The target is an AraC effector-binding domain-containing protein: MSNKQYEIVTKNGYRAVGMKWDGPWSDSQQLKNVIQTMSERVEELNHAVNPTMQLGLSYHYRPDGFTHYSMYEVTEEQSIPKDMIELHIPELTYFVTRHEKGENIGESYNKISRWLVESEYQAYTEPNVTYYEDTLPIKHERYPHDRDENDPHFEIWIPIVNKL

The starting design is an 81-residue minibinder: MDLYYFLTLLIGQDSNEEVIERFEELFERNPKFAEIIFESALALLESMYDDGEITEEQYEEMKENAEEAYERFERRRRRRR

The predicted pose of the binder on its target:
Amino acid sequence: MSNKQYEIVTKNGYRAVGMKWDGPWSDSQQLKNVIQTMSERVEELNHAVNPTMQLGLSYHYRPDGFTHYSMYEVTEEQSIPKDMIELHIPELTYFVTRHEKGENIGESYNKISRWLVESEYQAYTEPNVTYYEDTLPIKHERYPHDRDENDPHFEIWIPIVNKL
Amino acid sequence: MDLYYFLTLLIGQDSNEEVIERFEELFERNPKFAEIIFESALALLESMYDDGEITEEQYEEMKENAEEAYERFERRRRRRR
Repeated sequence: MSNKQYEIVTKNGYRAVGMKWDGPWSDSQQLKNVIQTMSERVEELNHAVNPTMQLGLSYHYRPDGFTHYSMYEVTEEQSIPKDMIELHIPELTYFVTRHEKGENIGESYNKISRWLVESEYQAYTEPNVTYYEDTLPIKHERYPHDRDENDPHFEIWIPIVNKL
Repeated sequence: MDLYYFLTLLIGQDSNEEVIERFEELFERNPKFAEIIFESALALLESMYDDGEITEEQYEEMKENAEEAYERFERRRRRRR
């Protein structure tokens, strides 16, 4: 029996609505506050596809910081509430696994990186975007509503493509 | 580069020399941005300590290891100039 469960999943393009954060690595508490604020505002999204599963979509890693979108998937009927924005995520194929309670988060991601190196896949990157040395330049996380910030569990969805 | 996940991985390491070597590798792979990465790592470690994610001992050890690694990187870089 494998202690590591993963899936390769192709998900159709989808719309997400929520809040953007962009900041330095040292502002992790500010990011946690944005994530909490968005979870409290989910009731404003009358057309959320799954209001119990919050998206954490991380992009644009650079030496001094990164961008994080705290969002929910919505249907096309969803209006954009005050101080929120929308994203359209394209159809992508993902390596999907879980971070379990008590596990080291850095190691969870390191295992994904090692898996990719030996696989037929590589990490997907956005066109015309410069990525600083990072094997996983885009990270999508899915937070269940019962996640404990002090000992979290969550899904990790890494966009992938076949190696050229 | 996910600096937070990089630091969380290293905090679990028992060997200071291995931690120093991992920081050196990070700086060598990103020489143009090594100073910004170094400063960001120190600021993030302090934030993790202030928030209670790491102990004072972990903070001080990681800080000293990052500083030693950056000094090694700068010495090596001057020789290749």

The binder's Met1 and Asp2 lie against the target's Tyr132–Asp134 loop, with Asp2 also reaching Tyr61 and Lys139. Binder helix 1 meets the target's Asn104–Asn110 stretch, while helix 3 runs past the target's Pro63, Trp25 and Ser26. All structures and outcomes here are computed, not measured. Mutations are always in the binder, and the baseline is the best design so far.

## Trial 1

Q: Does Glu39Lys retain, exceed or fall short of the baseline's predicted binding?

A: It falls far short, and no reliable pose emerges. Glu39, in helix 3, has no lasting target contact, so the contacts do not explain why reversing its charge costs so much.

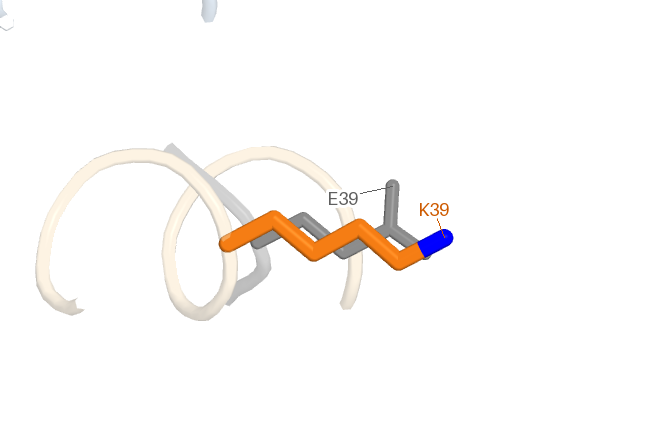
Glu39Lys, with no target residue near enough to draw; close-ups show old side chains gray, new ones orange and target residues blue. Here and below, any dashes link polar atoms that lie close in one sampled model; only those that persist from model to model count as bonds in the text.

## Trial 2

Q: Is Tyr5Asn a predicted downgrade?

A: No, an upgrade, and it becomes the baseline. In helix 1, Tyr5 touches the target's Ile105, Tyr109 and Lys139 and hydrogen-bonds to Glu141. Asn5 rests only on Gly106 and Tyr109, and binder Asp2 loses its hydrogen bond to target Tyr61. The smaller side chain may let the helix sit more comfortably, though the contacts show no obvious gain.

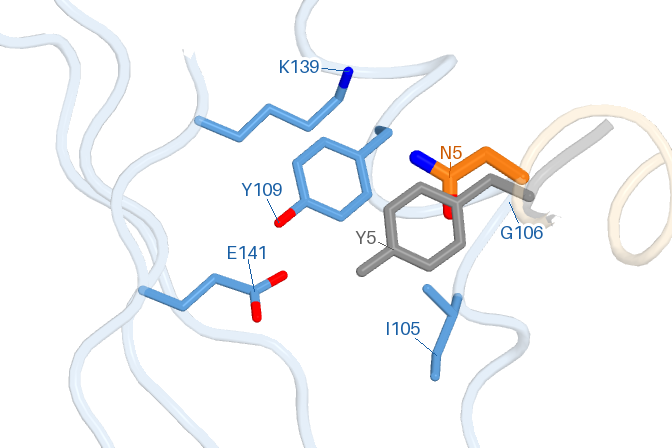
Tyr5Asn near the target's Ile105, Gly106, Tyr109, Lys139 and Glu141.

## Trial 3

Q: How does Asp2Asn+Leu3Asn+Leu9Tyr+Leu44Arg affect predicted affinity?

A: It drops sharply, with no dependable pose. Asn2 lacks the charge that pairs Asp2 with target Lys139, and polar residues replace both leucines on target Trp25. Either change could matter, as could the tyrosine at position 9.

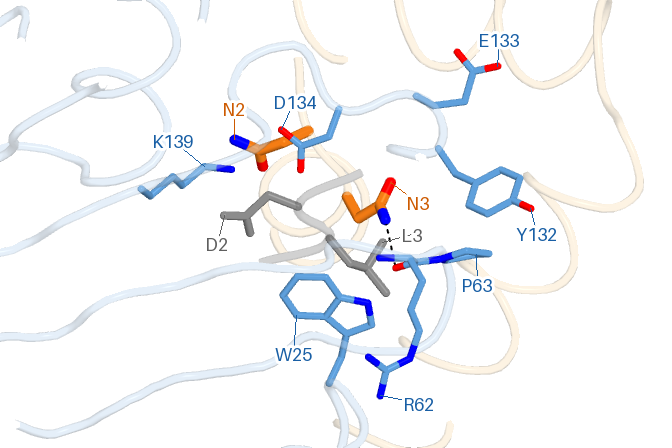
Asp2Asn and Leu3Asn near the target's Trp25, Asp134 and Lys139.

## Trial 4

Q: How does Ser15Asp+Phe33His+Ala43Gly+Glu53Asp compare with the baseline?

A: It exceeds it in predicted binding, and all four mutations carry forward. Asp53, in a loop, forms a salt bridge with target Lys32 that Glu53 lacks. His33 keeps the phenylalanine's contacts with target Pro63 and Tyr132, position 43 still only grazes target Ser26, and position 15 stays off the interface. The salt bridge is a plausible cause, but is not tested alone.

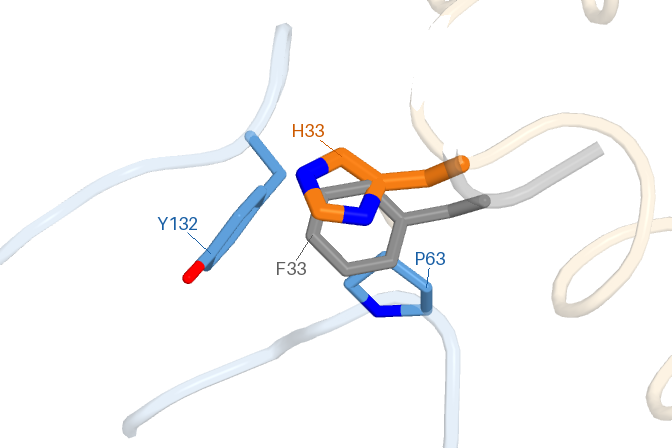
Phe33His beside the target's Pro63 and Tyr132.

## Trial 5

Q: Should Asn5His+Arg29Glu+Asp50Pro+Asp51Asn count as a predicted downgrade?

A: Yes, a large one, without a credible pose. Glu29 puts a negative charge where Arg29 meets target Glu133, and Asn51 removes a charge paired with target Lys32. Proline may also disrupt helix 3, and His5 adds bulk beside target Tyr109. Their effects cannot be separated.

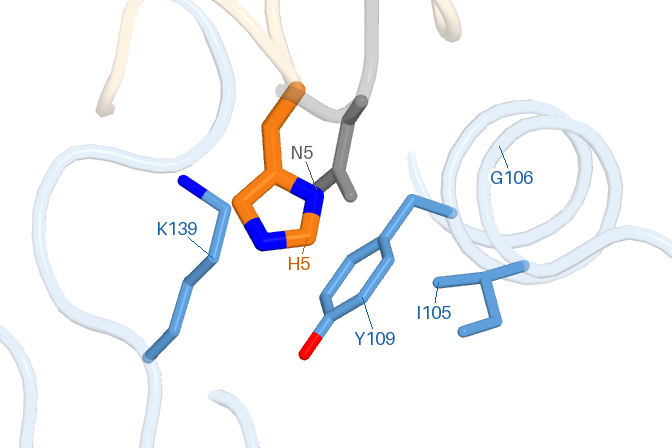
Asn5His near the target's Ile105, Gly106, Tyr109 and Lys139.

## Trial 6

Q: What does Asp2Thr do to predicted affinity?

A: It falls steeply. In this baseline, Asp2 hydrogen-bonds to target Tyr61 and forms a salt bridge with Lys139. Thr2 touches both, plus Trp25, but makes neither bond. Binder Met1 also shifts from target Pro63 and Tyr132 to Asn110, suggesting that the aspartate anchors the whole N-terminus.

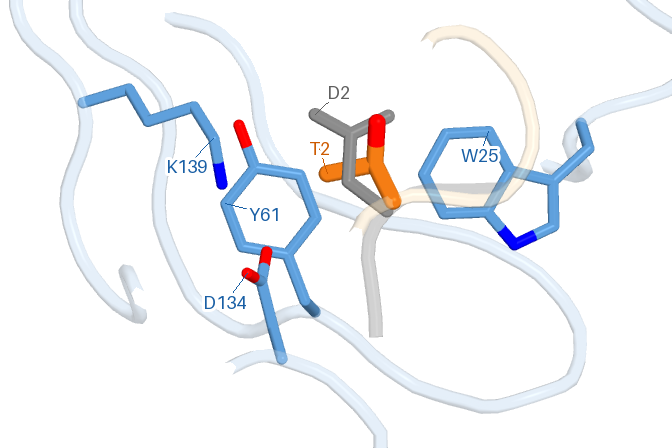
Asp2Thr among the target's Trp25, Tyr61, Asp134 and Lys139.

## Trial 7

Q: Does Thr8Ser+Leu9Phe+Ser47Ala+Glu57Lys retain, exceed or fall short of the baseline's predicted binding?

A: It retains it, and the baseline stands. Ser8 keeps the hydrogen bonds to target Asn104 and Gly106 and adds another to Asn104, while Ala47 gives up one to target Ser28. Phe9 covers the same residues as leucine, and position 57 stays clear of the target. Small effects may cancel.

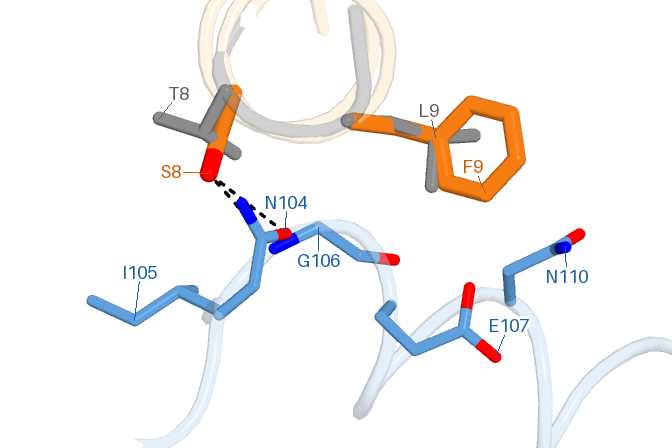
Leu9Phe and Thr8Ser near the target's Asn104, Gly106, Glu107 and Asn110.

## Trial 8

Q: Is Leu9Phe alone a predicted downgrade?

A: No, essentially a lateral move, and it is not kept. Both side chains lie on the target's Gly106, Glu107 and Asn110, though binder Asn5 loses contact with Gly106. Leucine apparently covers this patch well enough.

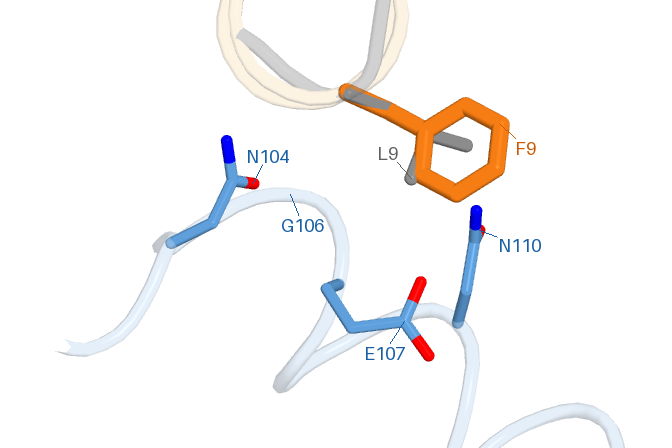
Leu9Phe against the target's Gly106, Glu107 and Asn110.

## Trial 9

Q: How does Arg29Lys affect predicted affinity?

A: There is no discernible effect, so Arg29 stays. From helix 2, arginine lies against target Glu133, whereas lysine only brushes it. Keeping the positive charge may be sufficient.

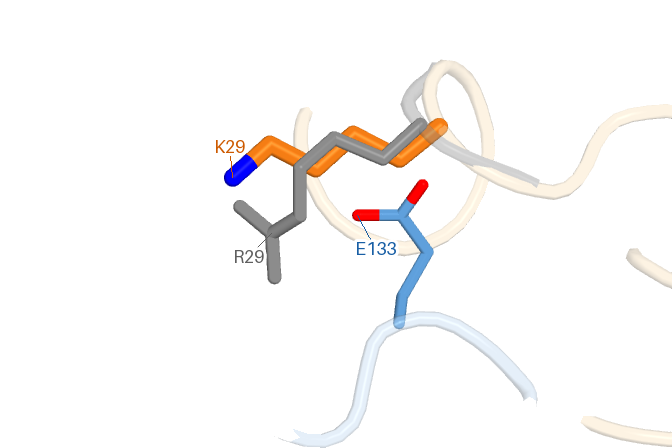
Arg29Lys beside the target's Glu133.

## Trial 10

Q: Where does Asn5Tyr+Leu9Gly+Gly43Ala+Ser47Ala stand against the baseline's predicted binding?

A: It falls far short. Tyr5 recovers its old contacts but undoes an earlier gain, and Gly9 has no side chain to cover the target's Gly106, Glu107 and Asn110. Both alanines sit by target Ser26. Binder Met1, Tyr4 and Ser40 each lose a contact, so the helix 1 changes may unsettle the wider interface.

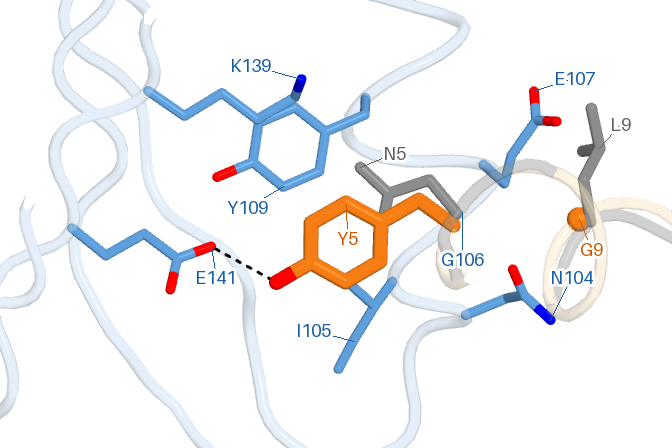
Asn5Tyr and Leu9Gly near the target's Ile105, Gly106, Glu107 and Tyr109.

## Trial 11

Q: Is Asp2Tyr+Leu3Ala+Tyr4Phe+Asn5Glu a predicted downgrade?

A: Yes, a severe one. Tyr2 leaves the target's Tyr61 and Lys139 for Trp25, Arg62 and Pro63, and binder Met1 comes off Pro63 and Tyr132. Ala3 and Phe4 keep their partners, while Glu5 touches target Tyr109 and Lys139. The resemblance to Asp2Thr suggests that losing the aspartate contributes.

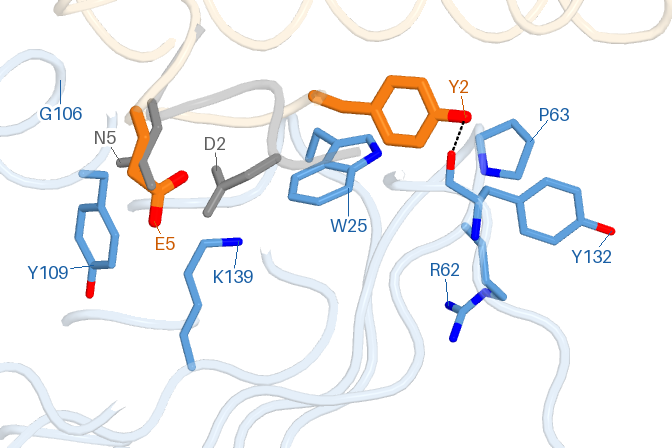
Asp2Tyr and Asn5Glu near the target's Trp25, Pro63, Tyr109 and Lys139.

## Trial 12

Q: What effect does Met1Gln+Asp2Glu+Leu3Ile+Ser47Asn have on predicted affinity?

A: It decreases greatly, and the pose is uncertain. Glu2 keeps the charge but is longer, which may spoil the fit to target Tyr61 and Lys139. Equally, polar Gln1 may suit target Pro63 and Tyr132 less well than methionine, and the changes at 3 and 47 cannot be excluded.

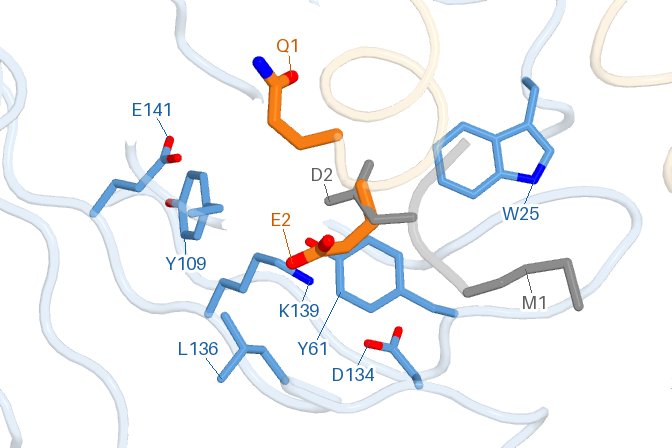
Asp2Glu and Met1Gln laid onto the baseline's pose, near the target's Tyr61, Asp134 and Lys139.

## Trial 13

Q: Does Met1Gln+Asp2Ser+Ser40Asp+Ser47Gly retain, exceed or fall short of the baseline's predicted binding?

A: It falls far short, with no trustworthy pose. Besides altering the N-terminus and removing the hydroxyl at 47, it replaces Ser40, which touches target Trp25 and hydrogen-bonds to the backbone of Pro63. Aspartate normally cannot donate such a bond, which may add to the loss.

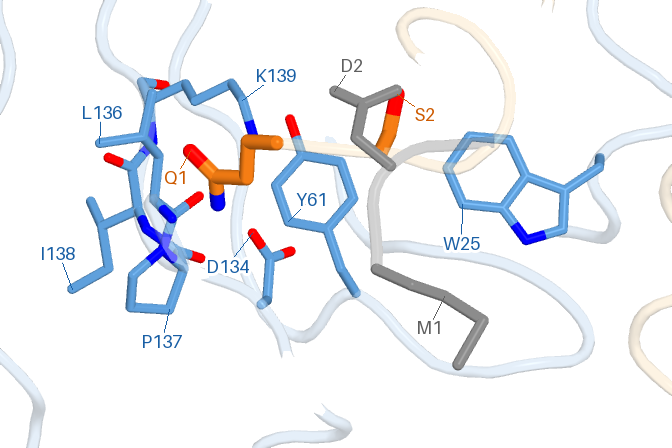
Met1Gln and Asp2Ser laid onto the baseline's pose, near the target's Trp25, Tyr61, Asp134 and Lys139.

## Trial 14

Q: Should Leu9Phe+Ile36Thr+Ser47Ala+Glu61Met count as a predicted downgrade?

A: No, an upgrade, and all four enter the baseline. Phe9 keeps its patch, Thr36 keeps isoleucine's contacts with target Pro63 and Asp64, Ala47 loses the hydrogen bond to target Ser28, and binder position 61 makes no lasting contact. The contacts do not explain the gain. Since Phe9 and Ala47 appear in a neutral variant earlier, Thr36 or Met61 may contribute.

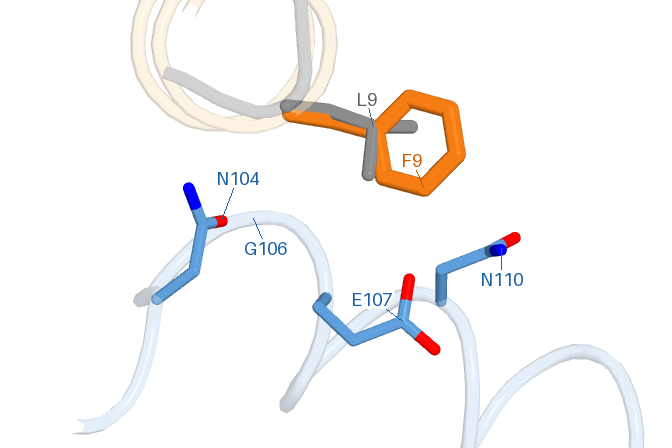
Leu9Phe beside the target's Asn104, Gly106, Glu107 and Asn110.

## Trial 15

Q: How does Asp2Val+Ser40Gly+Leu44Gln+Asp53Asn affect predicted affinity?

A: It plunges, leaving no reliable pose. The variant removes the charges paired with target Lys139 and Lys32, deletes the hydroxyl bonded to target Pro63, and puts a polar residue against target Trp25. Any of these could be responsible.

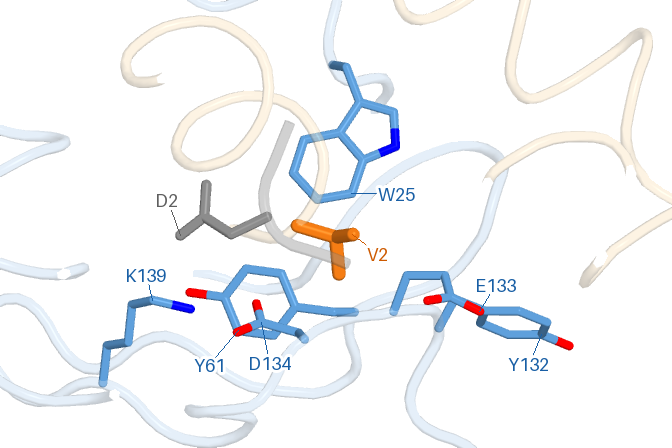
Asp2Val near the target's Trp25, Tyr61, Asp134 and Lys139.

## Trial 16

Q: How does Ala47Tyr compare with the baseline's predicted binding?

A: It falls short. Ala47 only skims the target's Ser26 and Ser28, whereas tyrosine lies on Ser28 and Gln29 and hydrogen-bonds to Lys32. However, binder Asp51 loses its hydrogen bond to Ser28, and Asp53 its salt bridge to Lys32. The ring seems to displace more valuable interactions.

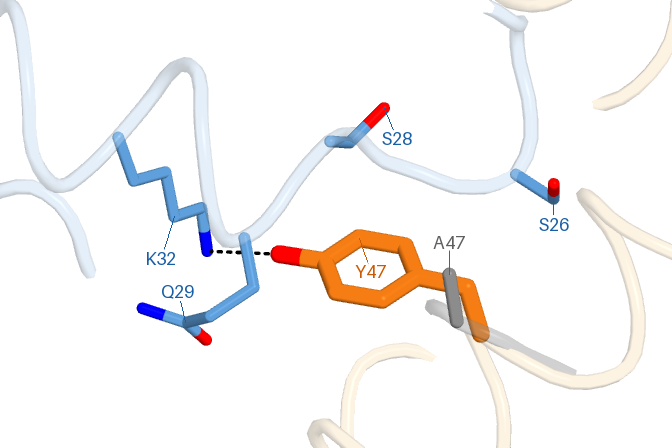
Ala47Tyr near the target's Ser26, Ser28, Gln29 and Lys32.

## Trial 17

Q: Is Phe9Trp a predicted downgrade?

A: No, another lateral move, so Phe9 stays. Tryptophan still covers the target's Gly106 and Asn110 but trades packing on Glu107 for a hydrogen bond to it. The site appears to accept several large hydrophobic side chains.

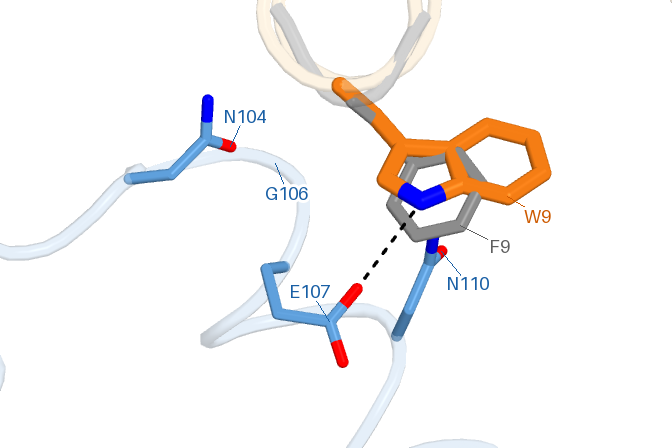
Phe9Trp beside the target's Gly106, Glu107 and Asn110.

## What the target wants

The best design, from trial 14, has a confident modelled interface and far better predicted binding than the start: MDLYNFLTFLIGQDDNEEVIERFEELFERNPKHAETIFESALGLLEAMYDDGDITEEQYEMMKENAEEAYERFERRRRRRR

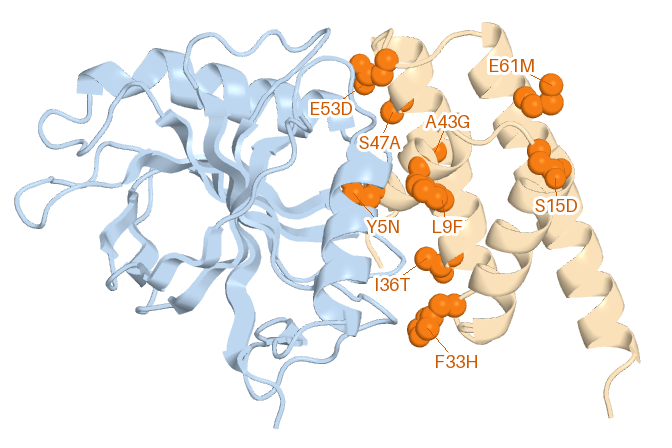
The final complex, with the target pale blue, the binder pale orange and side chains that differ from the start as orange spheres.

The predictions favor aspartate at binder position 2, bonded to target Tyr61 and Lys139, with Met1 beside it on Pro63 and Tyr132. Every variant replacing Asp2 fares far worse, although only threonine is tested alone. Along the target's Asn104–Asn110 stretch, they favor asparagine over tyrosine at 5, a small hydroxyl side chain at 8, and leucine, phenylalanine or tryptophan at 9.

The best model also places Leu3, Ser40 and Leu44 on target Trp25, and His33, Thr36 and Ile37 on target Pro63. A positive residue at 29 faces target Glu133, and Asp51 and Asp53 pair with target Lys32. Most of these preferences rest on combined mutations and are less certain.

The predictions argue against bulk at 47, lysine at 39 and, more tentatively, glycine at 9 or polar replacements for the leucines on Trp25. An added contact is no bargain if it displaces an existing salt bridge.